Fitting an antibody around an aspartate loop

An aspartate sits in a short, highly charged loop of a DUF427 domain-containing protein from Actinomycetes. Our starting antibody Fv meets it with an arginine, a histidine and a tyrosine. Nothing here is measured for binding: the structures and outcomes alike come from computer prediction.

The target: MRRHSVIASLDGIVLARTERALRIEGNYYIPEGDVRVTLRSSVLTTLCVWKGVARYRHLELDDRTLPDAAWTYPLPSPLAWPIRRMIAFAPGSGVVVHRAKEYRP

The starting Fv: VH: EVQLVESGGGLVQPGGSLRLSCAASGFTFSDGRMHWVRQAPGKGLEWVASILPGSGSTSYADSVKGRFTISADTSKNTAYLQMNSLRAEDTAVYYCARVKRYDSDNPRYSPYAFAYWGQGTLVTVSS VL: DIQMTQSPSSLSASVGDRVTITCRASQSDVLVVAWYQQKPGKAPKLLIYSTNKLYSGVPSRFSGSRSGTDFTLTISSLQPEDFATYYCQQFEPGGSTFGQGTKVEIK

Predicted structure:
């Protein structure tokens, strides 16, 4: 599976940057160690029939909490094993994730 | 109206301890991160530490890690900076600071900049 | 670690002069900065956030811009009340880094 260089940002603040993102179904999955923002466990879970159970996280920002703005698969199915424990930022959360080559200084 | 008032500064010997307080009003204390910023006499601003009172999430500058502990009491709307093993280079005015709260009904977004500052409290570490 | 390097450290100028202060980020991850004004014995005052947006009540003679990793504060026509020290700042989750400051003095 191809690894991608991506930047996740909100309002000009970089929340994560990695060279090892994986892309599945239009979402970038970022190694948890490359995420700079505080993630707090949520009670929300969802089931994907082929990936397994997604567990959601709240984003803790300086001035607010973005509820359920990220998810992870702590124990995915074998087919989705490469994204295990990686972080995906939810579309529509306000977090923008884009390829690093598309972001230029 | 947002107000931040620091207290607890004073003279202390090297190796000593001191606890600073930042009393806050005019906003929901638990929802926003409180920061400490210091300024040594004649020097620039140096960020020191922060806490998000609701979650207890903390962050520290390398210069103070292991010696300073930031905490908050949400029932008193107050953040604290416990300073241990003080050194002469810790001599500074200590400010508490906060970004402007995001408000979706106000066209202003969070600026990710310290819009609110206290007046500062002086800490002098000297023998 | 991200560092913000301001230049110059100090400058002398006359009322009416155009003043430019530069802050260089050590990394391209710095996307926006804030600018502060500080007078002796006072807390810093926010001037500019998000690189180029004027904070409420700040005169329009102040402006900010970015070119790559260089961020610039410009005062188009210096006024007597603008003699102060200016700081840039970058913000990251949980923390922040300031430039070392630029003192603007009367010539």
């Amino acid at each position: 599976m191809r690894r991608h260089s991506v930047i996740a940002s909100l309002d000009g603040i970089v929340l994560a940057r990695t060279e090892r993102a994986l892309r599945i179904e239009g979402n970038y999955y970022i190694p948890e160690g490359d995420v700079r923002v505080t993630l707090r466990s949520s009670v929300l879970t969802t089931l994907c029939v082929w990936k397994g159970v997604a567990r959601y996280r709240h984003l803790e920002l300086d001035d607010r909490t973005l509820p359920d703005a990220a998810w992870t698969y702590p124990l995915p199915s074998p087919l989705a094993w490469p994204i295990r424990r990686m972080i995906a930022f939810a579309p529509g959360s306000g977090v923008v994730v884009h390829r690093a080559k598309e972001y230029r200084p | 109206e947002v107000q931040l008032v620091e207290s607890g500064g004073g003279l202390v010997q090297p190796g000593g301890s001191l606890r600073l307080s930042c009393a806050a009003s005019g906003f929901t204390f638990s929802d926003g991160r409180m920061h400490w910023v210091r300024q040594a006499p004649g020097k620039g601003l140096e960020w020191v530490a922060s806490i998000l009172p609701g979650s207890g999430s903390t962050s520290y500058a390398d210069s103070v890690k292991g010696r300073f502990t930031i905490s908050a009491d949400t029932s008193k709307n107050t953040a604290y900076l416990q300073m241990n093993s003080l050194r002469a280079e810790d001599t500074a005015v200590y400010y508490c600071a906060r970004v402007k709260r995001y408000d979706s009904d106000n066209p202003r977004y969070s600026p990710y900049a310290f819009a609110y500052w206290g007046q500062g409290t002086l800490v002098t570490v000297s023998s | 670690d991200i560092q913000m390097t301001q230049s110059p450290s100090s400058l002398s100028a006359s009322v009416g002069d155009r003043v430019t202060i530069t802050c260089r980020a050590s990394q391209s991850d710095v996307l926006v900065v804030a600018w502060y004004q500080q007078k002796p014995g006072k807390a810093p005052k926010l001037l500019i956030y998000s690189t180029n947006k004027l904070y409420s009540g700040v005169p329009s003679r102040f402006s900010g811009s970015r070119s790559g990793t260089d961020f610039t504060l410009t005062i188009s026509s210096l006024q007597p009340e603008d003699f102060a020290t200016y700081y840039c700042q970058q913000f990251e989750p949980g923390g922040s880094t300031f430039g070392q400051g630029t003192k603007v003095e009367i010539k």

HC and LC mark the binder's heavy and light chains, each numbered sequentially rather than by an antibody scheme. The aspartate is target D62, and its partners include HC R33, H35 and Y112. The LC covers a neighboring patch around target G12, I13 and R36. Each step modifies the template, meaning the best design so far.

Q: What does HC L52->F do in CDR-H2?

A: It is expected to help, and becomes the template. Leucine touches target E60, while the larger ring also reaches R64, plausibly covering more of the loop's flank. HC D31 gains contact with target R64 and hydrogen bonds to T65, although the HC R33 salt bridge to target D62 and the HC S57 hydrogen bond to target T38 disappear.

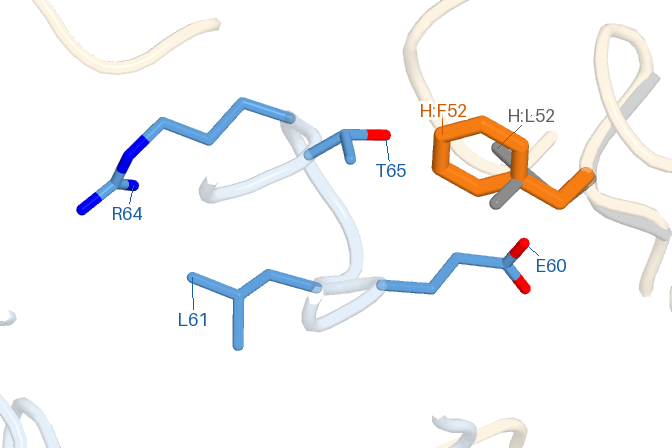
HC L52->F near target E60, L61, R64 and T65, with the old side chain gray, the new one orange and the target blue. Each close-up shows one of several predicted models, with close polar atoms joined by dashes; the text goes by what most predictions agree on, which may be fewer bonds.

Q: What about LC N52->S in CDR-L2?

A: This is predicted to be harmless but no improvement, so the template stays. Neither polar side chain makes lasting contact with the target.

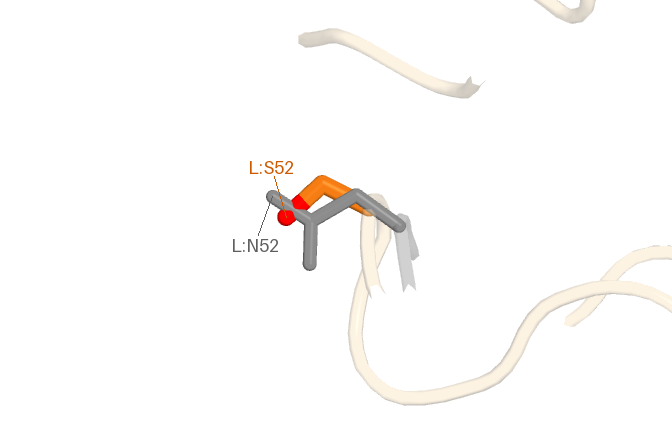
LC N52->S, with no target residue near enough to draw.

Q: How does HC S57->V fare in CDR-H2?

A: It underperforms badly in silico. In the template, serine hydrogen bonds to target E60. Valine has no hydroxyl to offer and leans against target T38 instead, while HC D31 loses its hold on target R64 and T65. The spot seems to suit a small polar group.

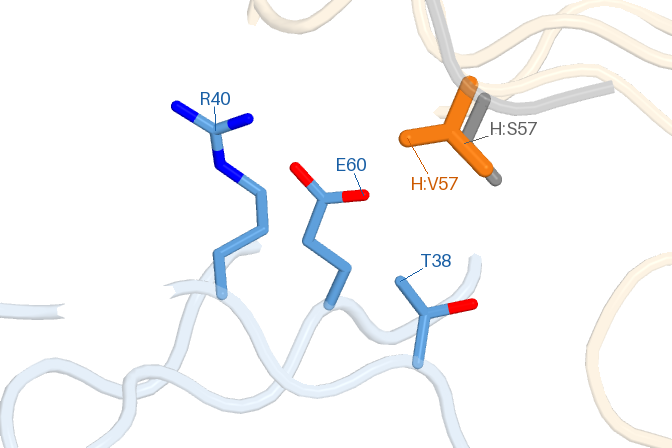
HC S57->V beside target T38, R40 and E60.

Q: What happens with HC D31->S + HC V99->I + LC P93->Y?

A: The trio is expected to hurt severely and is dropped. Beforehand, HC D31 engages target R64 and T65, HC V99 lies against target D62 and D63, and LC P93 nestles among target I13, R36 and V37. Afterwards the complex has no reliable placement, so there are no new contacts to read, and no single substitution can be blamed.

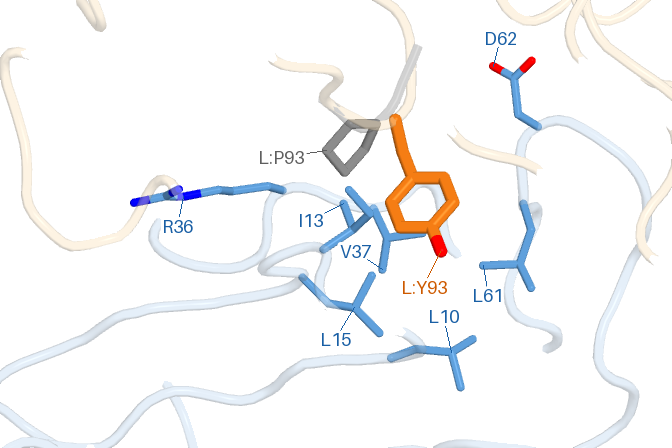
LC P93->Y amid target L10, I13, L15, R36, V37, L61 and D62.

Q: And HC Y109->G + LC N52->D + LC F91->L?

A: This set outperforms in silico, and all three enter the template. The first two positions have no stable target contact before or after. In CDR-L3, F91 rests against target D62, whereas leucine only grazes I13 and D62. HC R33 regains its salt bridge to target D62, and HC Y102 forms a backbone-to-backbone hydrogen bond with target D63, while HC D31 lets go of target R64 and T65. The loop may sit better, but the credit cannot be divided.

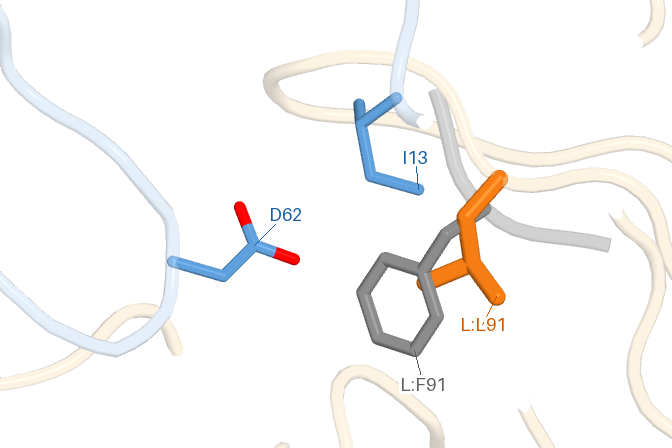
LC F91->L next to target I13 and D62.

Q: What comes of HC R33->K in CDR-H1?

A: The swap is predicted to be harmful. Arginine forms salt bridges with target E60 and D62 and pairs its backbone with that of D62. Lysine merely touches D62. HC Y112 gains a hydrogen bond to that aspartate, but the LC G94 backbone loses one. Charge alone appears insufficient: arginine's broad guanidinium group is probably what spans the two acids.

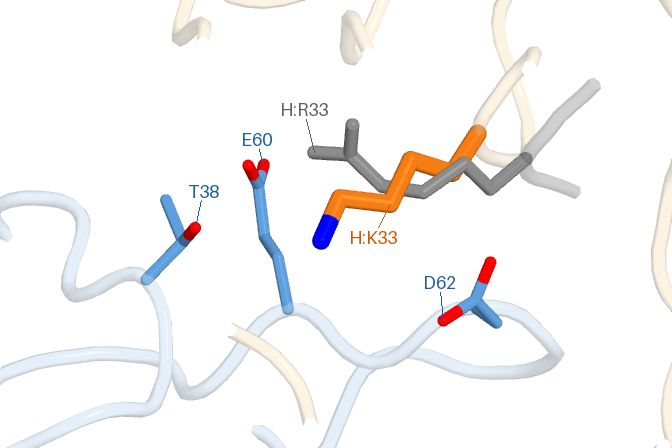
HC R33->K facing target T38, E60 and D62.

Q: How about HC Y102->Q in CDR-H3?

A: It is expected to hurt. Tyrosine lies along target D63 and R64, with its backbone bonded to D63. Glutamine only brushes them, and the LC G94 bond to target D62 goes too. A flat ring likely steadies this stretch better than a flexible amide.

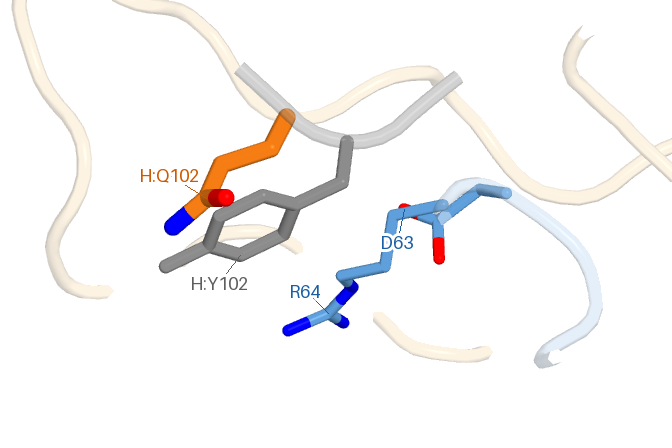
HC Y102->Q alongside target D63 and R64.

Q: What is the effect of LC V32->T in CDR-L1?

A: Threonine underperforms in silico. Both similarly shaped residues touch target G12, and the LC G94 bond to target D62 is again lost. A hydroxyl may be less welcome here than a methyl, though the local contacts do not explain the result.

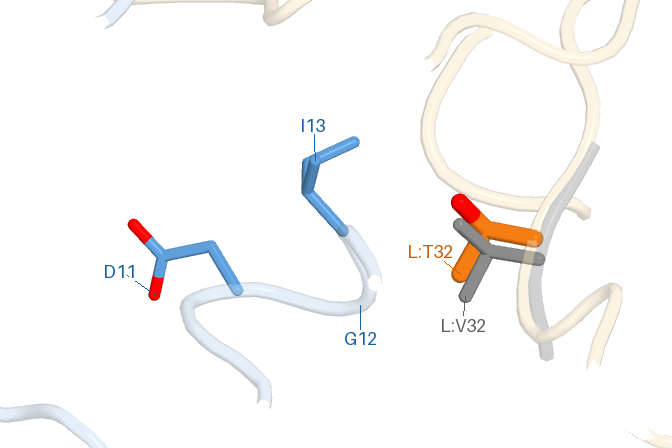
LC V32->T by target D11, G12 and I13.

Q: Where does LC S28->R, also in CDR-L1, lead?

A: It makes little predicted difference and is not kept. Serine skims target R17 and Y103, while arginine settles against Y103. Extra contact at this edge seems to buy nothing.

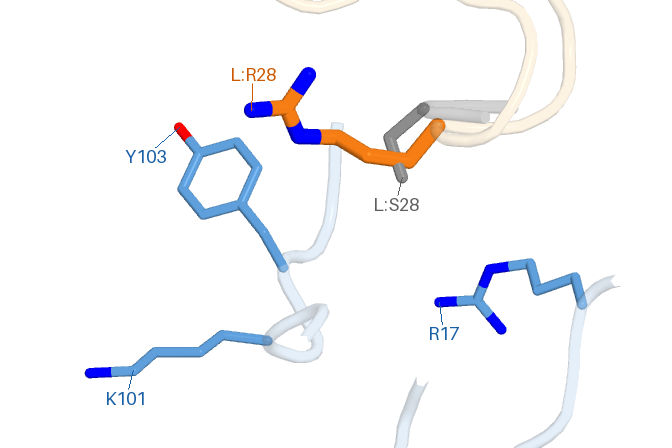
LC S28->R near target R17, K101 and Y103.

Q: What about HC R33->Y + HC R101->I + LC P93->A?

A: Together they are predicted to be very harmful, leaving no trustworthy arrangement of the complex. In the template, HC R33 bridges target E60 and D62, HC R101 hydrogen bonds to the target D63 backbone, and LC P93 contacts target I13, L15, R36 and V37. Removing two positive charges beside an acidic loop is a plausible cause, but the proline change could matter as well.

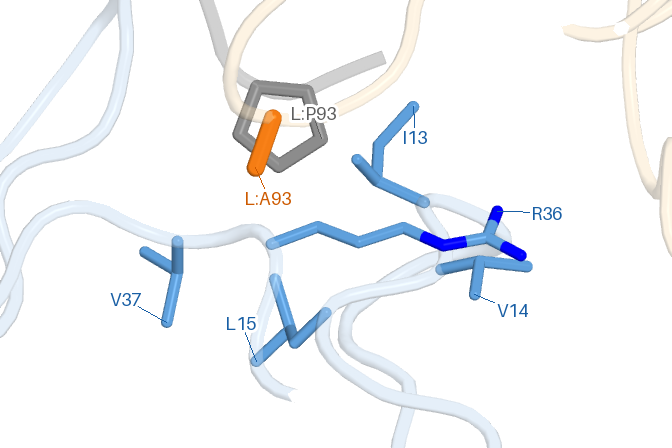
LC P93->A among target I13, V14, L15, R36 and V37.

Q: How does LC V32->P turn out?

A: Proline is expected to hurt. It hardly reaches target G12, which valine contacts directly. LC L31 also leaves G12, and LC D29 loses contact with target R17 and its salt bridge to R36, although LC V30 picks up target Y103. Proline's constrained backbone may reshape CDR-L1.

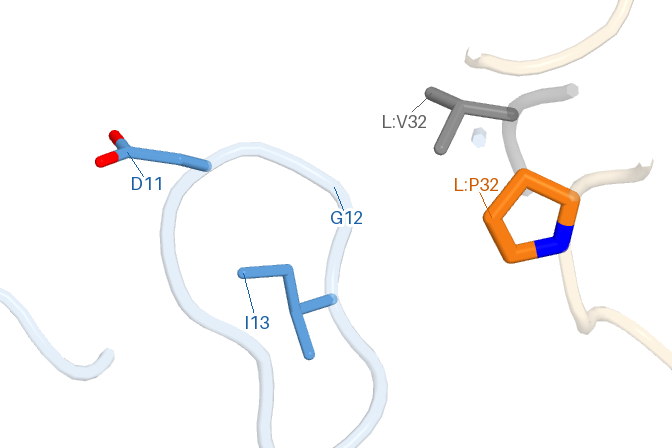
LC V32->P by target D11, G12 and I13.

Q: What does HC Y102->D bring?

A: The design underperforms in silico. Aspartate gains a salt bridge to target R64 but puts a negative charge beside D63. Tyrosine's backbone bond to D63 vanishes, as does the LC G94 bond to target D62. Repulsion may contribute, but neutral glutamine also falls short, so the missing ring is the likelier shared cause.

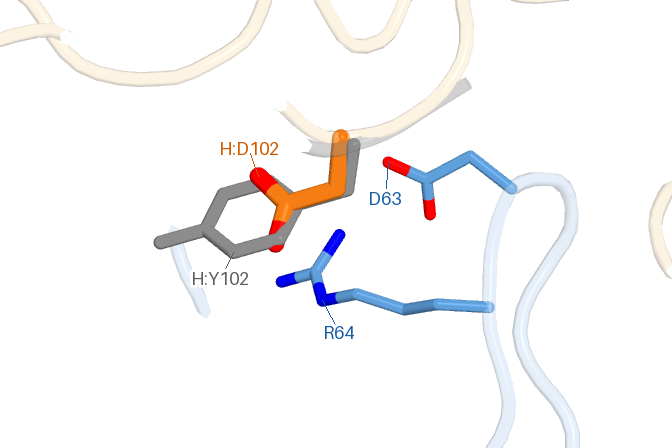
HC Y102->D alongside target D63 and R64.

Q: And HC S57->W?

A: Tryptophan is predicted to be harmful. Serine now only grazes target T38 and E60, whereas the big ring presses against T38. HC Y112 gains contacts and LC E92 pairs with target R36, but HC R33 loses its salt bridge to target E60, and LC P93 and G94 lose contacts too. As with valine, hydrophobic bulk here seems to disturb the neighbors.

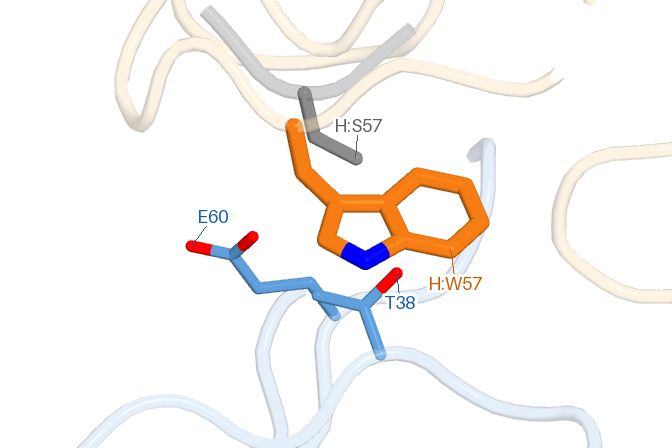
HC S57->W beside target T38 and E60.

Q: What follows from HC Y112->H in CDR-H3?

A: This is expected to hurt. Tyrosine spans target I13, D62 and D63 and hydrogen bonds to the D62 backbone. The smaller histidine keeps I13 but bonds to D11 instead. HC S57 gains a bond to target E60, yet D62 loses its HC R33 salt bridge and LC G94 bond. Tyrosine's reach apparently helps secure the loop.

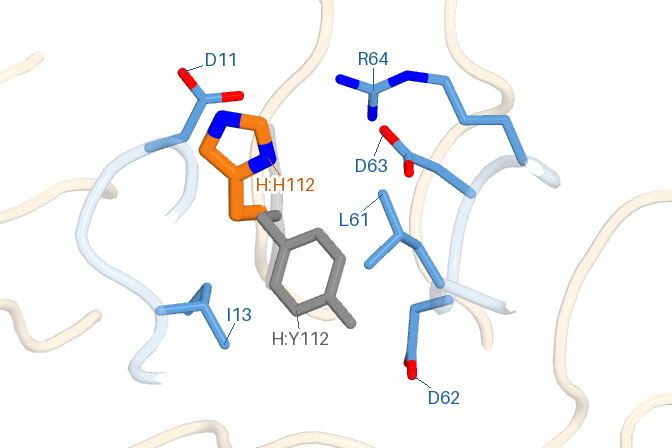
HC Y112->H among target D11, I13, L61, D62, D63 and R64.

Q: How does HC V99->I do alone?

A: It outperforms in silico and joins the template. Both residues contact target D62 and D63, but the extra carbon may fill the space more snugly. HC Y112 adds contact with target L61 and another hydrogen bond to D62, while LC P93 loses target L15. The earlier setback involving this substitution therefore probably reflects its companions or the different template.

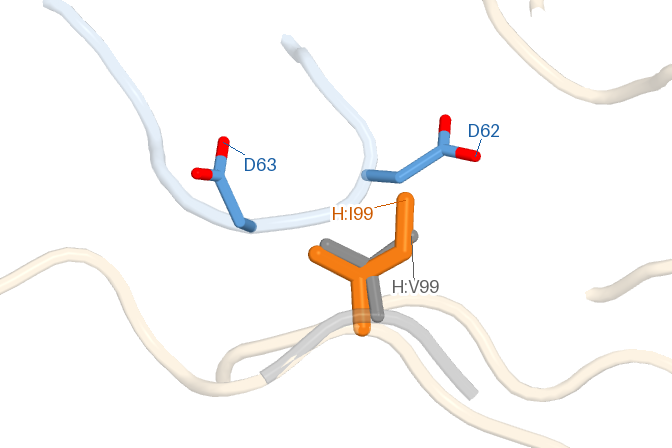
HC V99->I against target D62 and D63.

Q: What about HC D105->S in CDR-H3?

A: The prediction is essentially unchanged, and the template stands. Neither residue holds a steady target contact, so this charge seems dispensable.

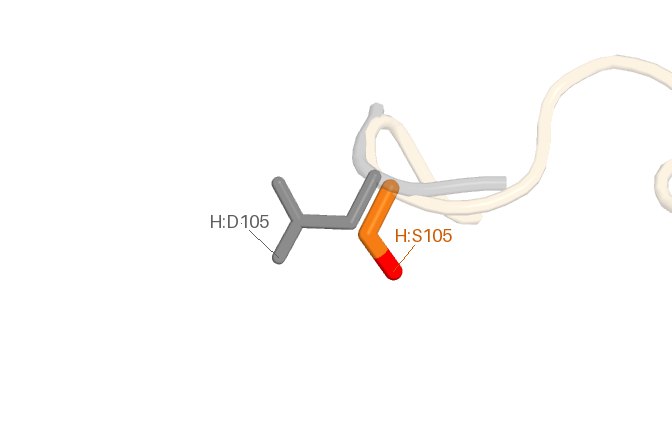
HC D105->S, with no target residue within drawing range.

The best design carries HC L52->F + HC V99->I + HC Y109->G + LC N52->D + LC F91->L. It far outperforms the start in silico, with a confidently predicted interface.

Its sequence: VH: EVQLVESGGGLVQPGGSLRLSCAASGFTFSDGRMHWVRQAPGKGLEWVASIFPGSGSTSYADSVKGRFTISADTSKNTAYLQMNSLRAEDTAVYYCARIKRYDSDNPRGSPYAFAYWGQGTLVTVSS VL: DIQMTQSPSSLSASVGDRVTITCRASQSDVLVVAWYQQKPGKAPKLLIYSTDKLYSGVPSRFSGSRSGTDFTLTISSLQPEDFATYYCQQLEPGGSTFGQGTKVEIK

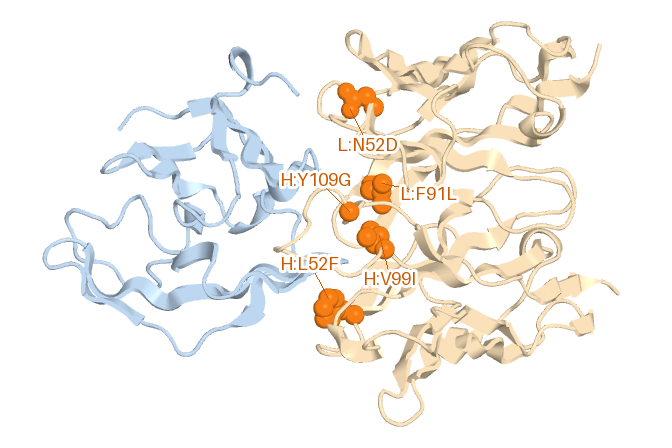
The final complex, with the target pale blue, the binder pale orange and the substituted side chains as orange spheres.

The predictions favor a binder that surrounds target E60 through R64. That means arginine at HC 33 to bridge target E60 and D62, with HC H35, HC Y112 and the LC G94 backbone hydrogen bonding to D62. They favor phenylalanine at HC 52, isoleucine at HC 99, tyrosine at HC 102 and 112, and a small serine at HC 57. On the neighboring patch, they favor valine at LC 32 against target G12. LC P93 also looks worth keeping, though it is only ever changed in combination.

The things to avoid are hydrophobic bulk at HC 57, smaller polar replacements for those two tyrosines, lysine at HC 33, and threonine or proline at LC 32. Above all, the predictions discourage gaining a new contact at the cost of the network around target D62.